# Reshaping a minibinder against an HTH arsR-type domain

The binder covers a largely helical surface of an HTH arsR-type domain-containing protein from unclassified Acidobacteriota. Leucines, alanines and a valine from both ends of the target chain form a nonpolar patch there, bordered by charged side chains and the chain's C-terminus. All structures here are models, so every effect on binding is a prediction rather than a measurement.

Target sequence: MGTASPADRRLARLRALADPTRLRILELLKKKGCCSCEEVGARAAGLCVCDLEKALELTQPTVTHHLKVLREAGLVECRRLGPWLYCRRNEAALAELGAEVASL

Starting binder, 73 residues in three helices: SEEEEEIEAFAELLSEVEKGLKDREEIIIFIEILEKFLEAIERSGRSRRARERLIRIVRSTISSLRKKLKELE

Predicted structure:
Amino acid sequence: MGTASPADRRLARLRALADPTRLRILELLKKKGCCSCEEVGARAAGLCVCDLEKALELTQPTVTHHLKVLREAGLVECRRLGPWLYCRRNEAALAELGAEVASL
Amino acid sequence: SEEEEEIEAFAELLSEVEKGLKDREEIIIFIEILEKFLEAIERSGRSRRARERLIRIVRSTISSLRKKLKELE
Repeated sequence: MGTASPADRRLARLRALADPTRLRILELLKKKGCCSCEEVGARAAGLCVCDLEKALELTQPTVTHHLKVLREAGLVECRRLGPWLYCRRNEAALAELGAEVASL
Repeated sequence: SEEEEEIEAFAELLSEVEKGLKDREEIIIFIEILEKFLEAIERSGRSRRARERLIRIVRSTISSLRKKLKELE
């Protein structure tokens, strides 16, 4: 397998958000706090994955897959708190993506 | 050239995303992202010609998305 082209590298992060489900995730992550996971007190840290499962009506493996793609692109940050995974948008990375587009 | 290929790949990617978006929330967030791209392009140190080409691609996509959004109301 050869090295990815410069265009592939330049657009990799844009391709990571270029999916209806991942765009929906990014929209949901604009909310602060967790409405349904009172036990973990994650209201200031972002949304937990169960909130995303409910809002998207998708299974946990499917949501986790999309989060992995976004996380690997640096567009979402996730941390584990006990058995729960909390995620939030990486606003600096989203701004940096604009700069990457401007440099094409 | 490499830059021409990158800009063409960018245009194709935006077109593919626009065609696939069918829900109000998806369209709204993508327009928001594209507007941030416009701000970044306008502030860039690129040549006027390169900036104008990128702006045209992004504005065309926003225009199409806003049309879709209006049809969903």

Each step makes substitutions in the incumbent, the best design so far, and is judged against it. Substitutions always refer to the binder.

## Step 1: D23→I, E26→M, R46→D

Binder loop residue D23 grazes target R24, E26 in helix 2 rests on target P20, and loop residue R46 hydrogen-bonds to the backbone of target A102, S103 and L104. What follows from making the first two nonpolar and reversing the third's charge?

Result: Computed binding goes down sharply, and the starting design stays. No reliable pose emerges. An aspartate may be unwelcome near the target's C-terminal carboxylate, though any of the substitutions could contribute.

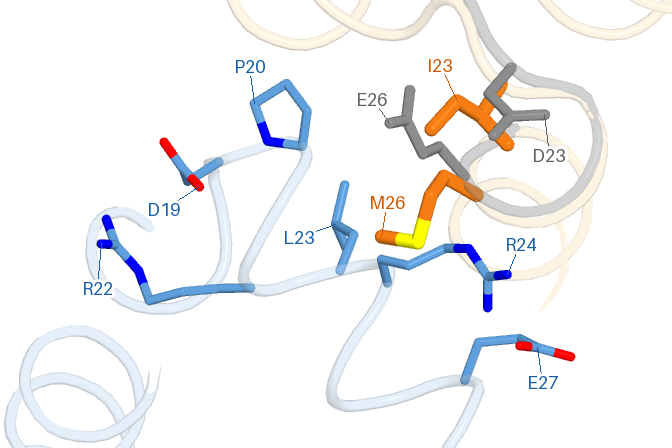
E26→M and D23→I laid onto the earlier pose near target P20, L23 and R24, with old side chains gray, new ones orange and target residues blue. Dashes in these pictures mark polar contacts in a single prediction; only those that persist from model to model count as bonds in the text.

## Step 2: A9→D, L21→I, F37→N

Binder A9 in helix 1 brushes target L11, L21 in the loop meets target P20 and L23, and F37 in helix 2 lies against target L14, L97, G98 and V101. How do an added acid, a leucine isomer and a small amide fare?

Result: The set is predicted to diminish binding and is dropped. The binder adopts a different pose, with D9 forming a salt bridge to target R43, I21 grazing target L81 and N37 touching target V49. Losing the aromatic ring plausibly loosens its hold on the original patch.

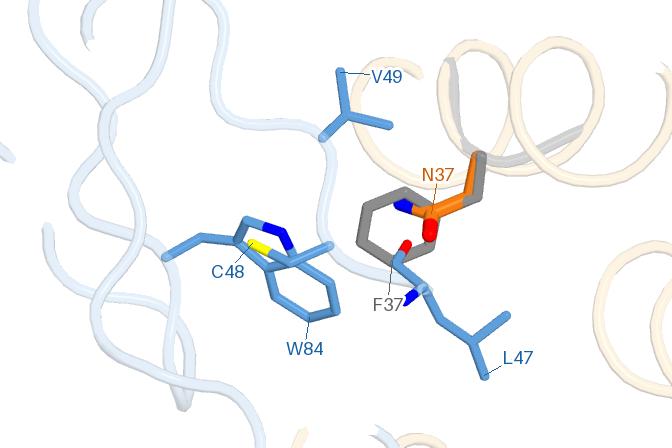
F37→N near target L47, C48, V49 and W84, with the old binder laid onto the new pose.

## Step 3: I7→W, L13→E, I41→N

In helix 1, binder I7 touches target L104, and L13 touches target L14 and R15. In helix 2, I41 meets target A102. What happens when the first grows and the others turn polar?

Result: Computed binding falls steeply, so the incumbent stands. The model cannot place the variant with confidence. Polar groups are costly to shield from water, which may count against E13 and N41, and tryptophan may crowd its site.

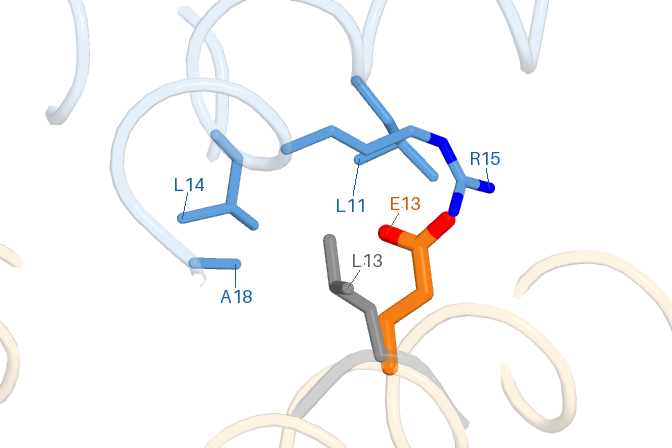
L13→E laid onto the earlier pose beside target L11, L14, R15 and A18.

## Step 4: E26→I, I29→N, F37→V

Along helix 2, binder E26 contacts target P20, I29 contacts target L23 and E27, and F37 covers the patch around target V101. How does this redistribution of nonpolar bulk affect binding?

Result: It is predicted to diminish binding greatly and is discarded. No trustworthy pose remains to inspect. Valine may be too short to cover what phenylalanine does, but its effect is not separated from the others.

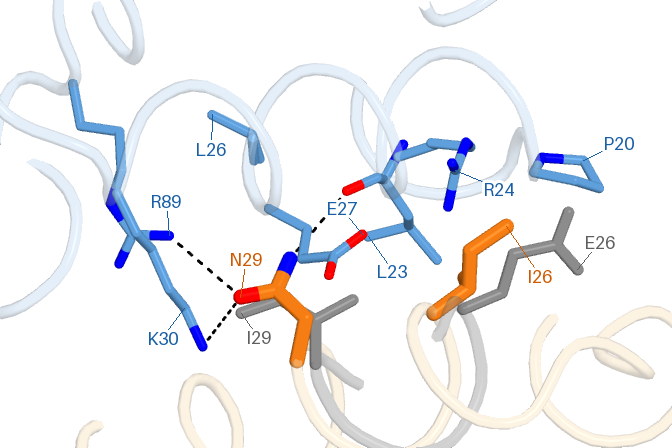
I29→N and E26→I near target P20, L23, E27 and K30.

## Step 5: F30→D, A40→P, I41→L

Also in helix 2, binder F30 lies on target L17 and L23, A40 on target G98, and I41 on target A102. What do an acid, a proline and a leucine do here?

Result: Computed binding goes far down, leaving the incumbent in place. The variant's position is uncertain. Aspartate is a poor partner for leucines, and proline lacks the backbone hydrogen a helix needs, so either could be responsible.

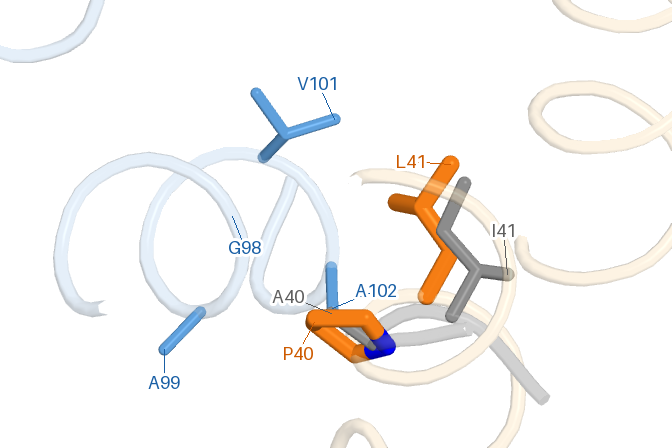
A40→P and I41→L laid onto the earlier pose beside target G98, V101 and A102.

## Step 6: E6→W, E26→Q

Binder E6 in helix 1 touches target A7 and forms a salt bridge with target R10, while E26 sits against target P20. What comes of replacing these acids with a large ring and an amide?

Result: The pair is predicted to diminish binding severely and is not kept. W6 lies against target R10 and V101, and Q26 still meets target P20. The salt bridge disappears, binder F10 and R46 lose their respective packing and hydrogen bond with target L104, and binder L21 leaves target L23. Tryptophan's bulk may disturb how the binder sits.

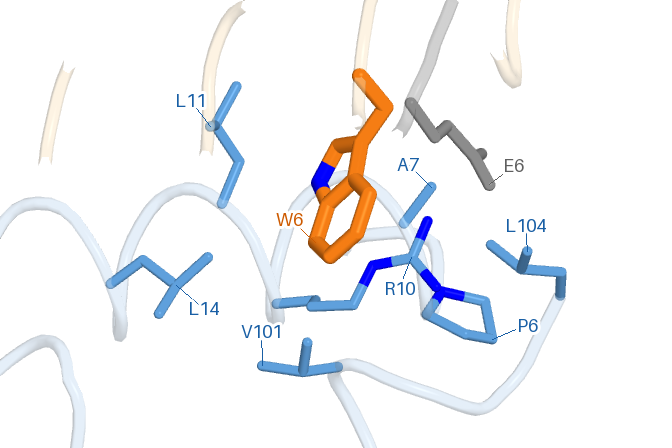
E6→W among target A7, R10, V101 and L104.

## Step 7: F10→L, E26→Q, I29→F

Binder F10 in helix 1 nestles among target L11, L14, V101 and L104. E26 touches target P20, and I29 touches target L23 and E27. What if position 10 loses a ring, 29 gains one and 26 becomes neutral?

Result: A large drop in computed binding leaves the incumbent unchanged. With no dependable pose, contacts cannot explain it, though a ring may fit poorly at the charged border near position 29.

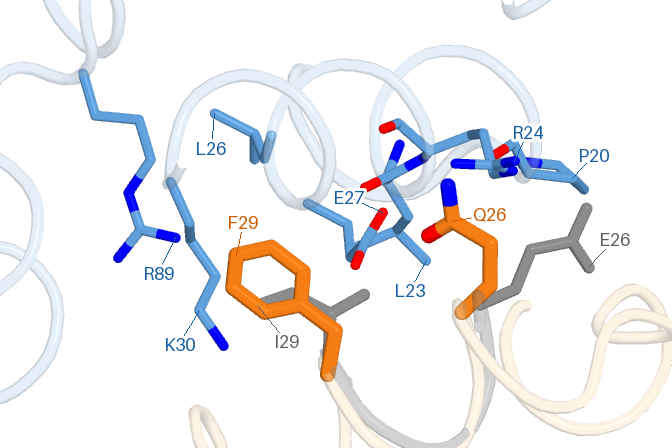
I29→F and E26→Q laid onto the earlier pose near target P20, L23, E27 and K30.

## Step 8: L13→F, E25→K, I29→R

Binder L13 contacts target L14 and R15, E25 in helix 2 contacts target R24, and I29 contacts target L23 and E27. How does the target receive a larger ring and two positive charges?

Result: Computed binding goes down heavily, and the variant is set aside without a credible pose. The new charges may be repelled by target R24, K30 and R89, or F13 may be too bulky.

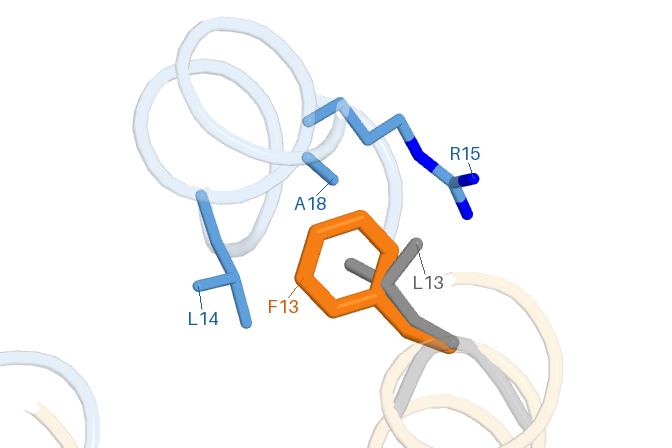
L13→F laid onto the earlier pose beside target L14, R15 and A18.

## Step 9: E3→Q, V17→A, G20→Q

In helix 1, binder E3 has no lasting target contact, V17 touches target A18, and G20 only skims target P20. What is the effect of removing a charge, trimming one side chain and adding another?

Result: The trio is predicted to boost binding and becomes the incumbent. Q20 rests on target P20, A17 only grazes target A18, and Q3 shows no stable contact in this comparison. Binder F30 gains target A18 and I41 gains target V101, while F10 loses target L11 and E32 loses its salt bridge to target K30. Added contact and greater helix propensity at 17 and 20 may both help.

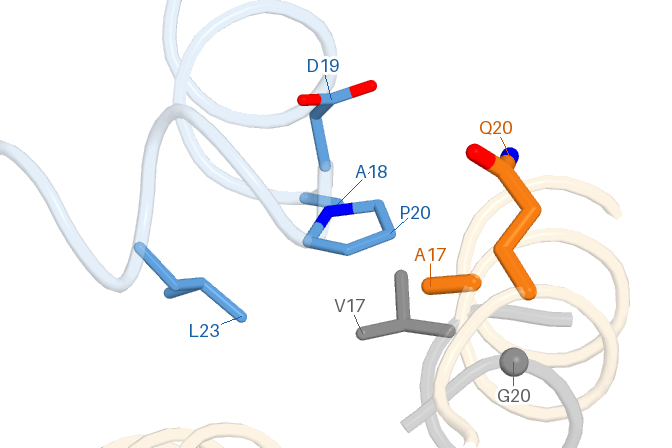
G20→Q and V17→A beside target A18, D19, P20 and L23.

## Step 10: D23→E, S60→N

Neither binder D23 in the loop nor S60 in helix 3 now touches the target consistently. Does it matter if both become slightly longer?

Result: Computed binding goes up, and both substitutions are carried forward. Neither new residue makes a persistent contact, although binder F10 regains target L11 and E26 reaches target L23. Any benefit seems indirect, and the contacts do not reveal its cause.

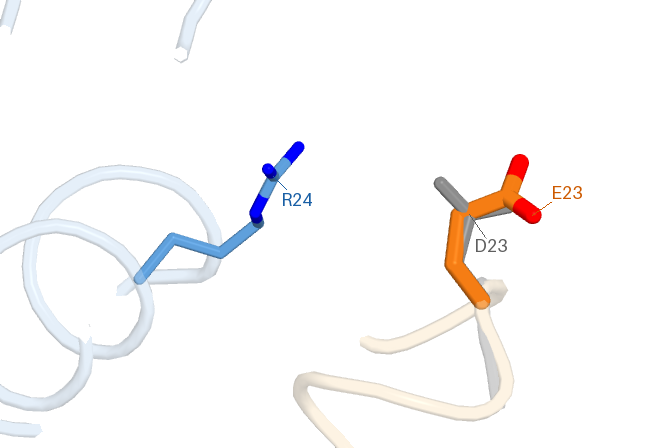
D23→E near target R24.

## Step 11: E6→L, E25→K, I29→D

Binder E6 and E25 form salt bridges with target R10 and R24, respectively, while I29 lies against target L23 and E27. What happens when one charge is removed, one reversed and one introduced?

Result: The combination is predicted to diminish binding substantially and is rejected. L6 still touches target A7 and R10 but cannot form a salt bridge. K25 sits close to target R24 and D29 close to target E27, so like-charge repulsion is a likely contributor in this arrangement.

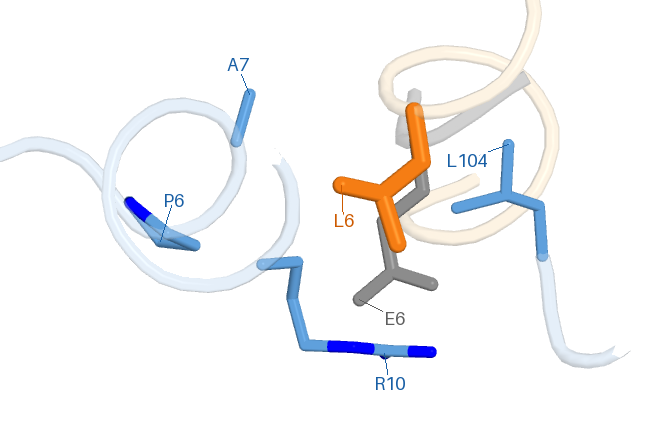
E6→L beside target A7, R10 and L104.

## Step 12: L14→E, I29→L, F37→W

Binder L14 in helix 1 barely reaches the target's own L14. Binder I29 meets target L23 and E27, and F37 meets target L14, L97, G98 and V101. How do an acid, an isomer and a larger ring fare?

Result: Computed binding plunges, so the incumbent remains. No convincing pose is found. Tryptophan may overfill its site, or E14 may upset the binder's own nonpolar packing.

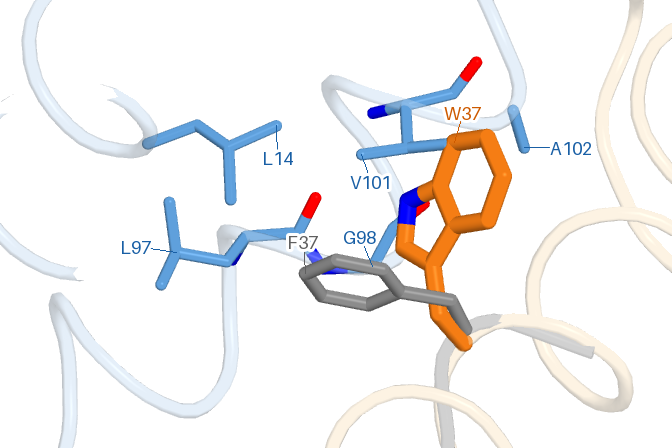
F37→W laid onto the earlier pose among target L14, L97, G98 and V101.

## Step 13: I29→D, R46→Q

Binder I29 touches target L23 and E27, whereas R46 no longer has a regular target contact in the incumbent. What do an acid at 29 and an amide at 46 bring?

Result: The pair is predicted to diminish binding drastically and is not adopted. The model settles on no firm pose. One possibility is that D29 crowds negative charge beside binder E26 and target E27.

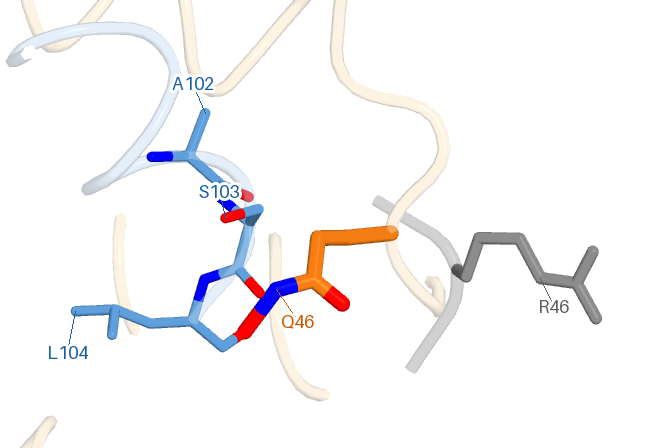
R46→Q near target A102, S103 and L104.

## Step 14: Q3→M, F10→H, A50→G

In the incumbent's model, binder Q3 hydrogen-bonds to the backbone of target L104, and F10 contacts target L11, L14, V101 and L104. A50 in helix 3 has no stable target partner. What follows from methionine, histidine and glycine here?

Result: Computed binding goes down by a wide margin, and the incumbent is retained. The pose is unresolved. Methionine cannot replace the amide's hydrogen bond, histidine brings polarity to a greasy site, and glycine tends to loosen helices, so each is a possible cause.

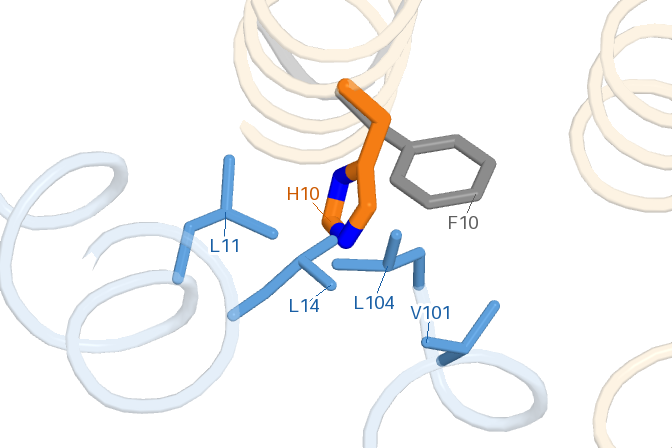
F10→H laid onto the earlier pose among target L11, L14, V101 and L104.

## Step 15: E6→N, F10→L, L13→I

Along helix 1, binder E6 touches target A7 and pairs with target R10, F10 fills the site by target V101, and L13 contacts target L11, L14 and R15. How do a small amide and two aliphatic replacements compare?

Result: Computed binding is essentially unchanged, and the incumbent stays. N6 touches target A7 and L104, L10 keeps target V101 and L104, and I13 retains its predecessor's partners. In this combination, neither the salt bridge nor the ring appears essential, perhaps because enough nonpolar contact survives.

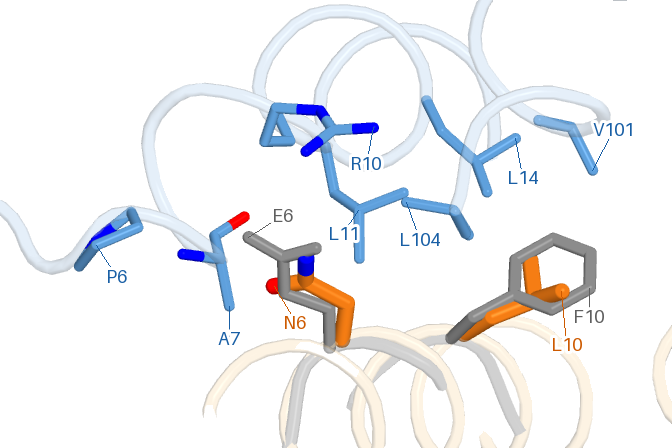
E6→N and F10→L near target A7, R10, V101 and L104.

## Step 16: F30→K, S44→L, L54→M

Binder F30 lies against target A18 and L23, loop residue S44 brushes target A102, and L54 in helix 3 touches target A102 and L104. What results from a charge at 30 and nonpolar replacements at the others?

Result: These are predicted to diminish binding markedly and are abandoned. The variant cannot be placed reliably. As in step 5, a charge at position 30 may clash with its nonpolar surroundings, though neither step tests it alone.

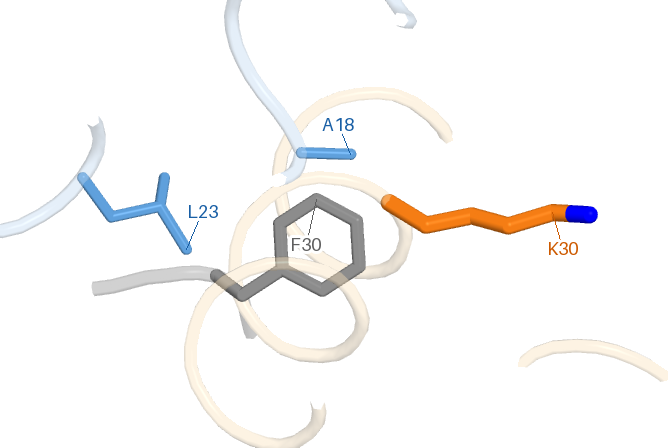
F30→K laid onto the earlier pose beside target A18 and L23.

## Step 17: E26→V, I29→D, R46→Q

Binder E26 contacts target P20 and L23, I29 contacts target L23 and E27, and R46 lacks a consistent partner. What happens when valine at 26 joins the substitutions of step 13?

Result: Computed binding goes up, and this variant becomes the incumbent. V26 lies against target L23, R24 and E27. D29 forms salt bridges with target K30 and R89, and Q46 hydrogen-bonds to the backbone of target S103 and L104. Binder E23 also pairs with target R24, while F10 and L13 lose target L11 and F30 loses target A18.

Only E26→V distinguishes this variant from step 13, so it makes the difference in this background. Valine probably adds nonpolar contact while removing a charge that conflicts with D29. It is not tested alone, and isoleucine at 26 accompanies a large predicted loss with other partners in step 4.

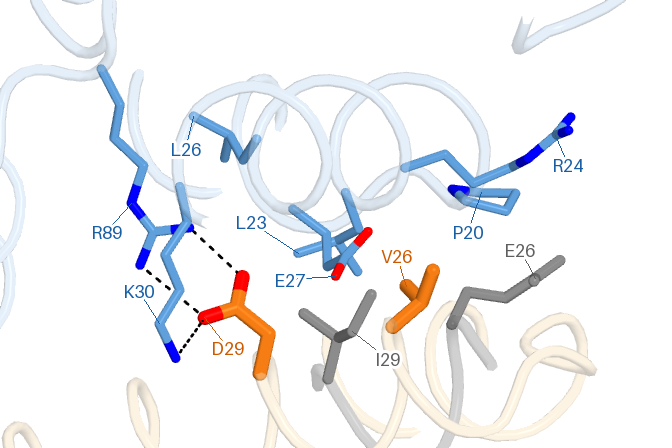
I29→D and E26→V among target L23, R24, E27, K30 and R89.

## The final design

The best design is that of step 17, carrying E3→Q, V17→A, G20→Q, D23→E, E26→V, I29→D, R46→Q and S60→N. Its computed binding is far above that of the starting design, and its interface is modelled with confidence.

Final sequence: SEQEEEIEAFAELLSEAEKQLKEREVIIDFIEILEKFLEAIERSGQSRRARERLIRIVRNTISSLRKKLKELE

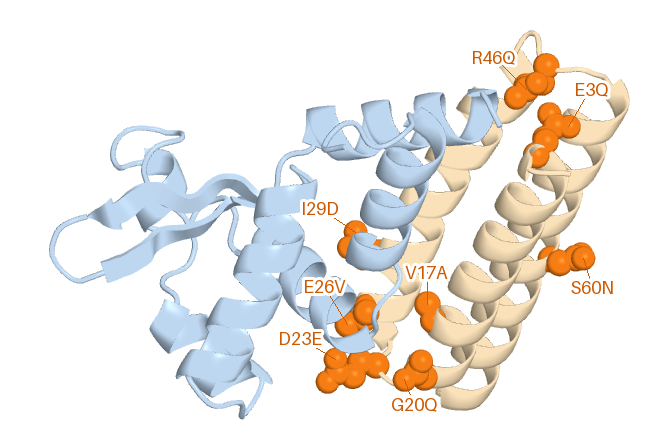
The whole final complex, with the target pale blue, the binder pale orange and side chains that differ from the start as orange spheres.

## What this target wants

The predictions favor a nonpolar center. Binder F10, L13, I33, F37, I41 and L54 together cover target L14, L17, L97, G98, V101, A102 and L104, while binder L21, V26 and F30 gather around target L23. Phenylalanine is the best-supported choice at 30 and 37, whereas leucine at 10 and isoleucine at 13 appear tolerable.

At the border, the models favor acids at binder 23, 29 and 32, facing target R24, K30 and R89, with the acid at 29 accompanied by valine at 26. Position 6 accepts glutamate or, in the combination tried, asparagine. Glutamines at 3 and 46 suit the target's C-terminal backbone, and another at 20 covers target P20.

The predictions discourage charged or polar residues in the center, tryptophan at 6, 7 or 37, lysine at 25, proline within helix 2, and acids at both 26 and 29. Because substitutions come in groups, these warnings are inferences from combinations rather than verdicts on single residues.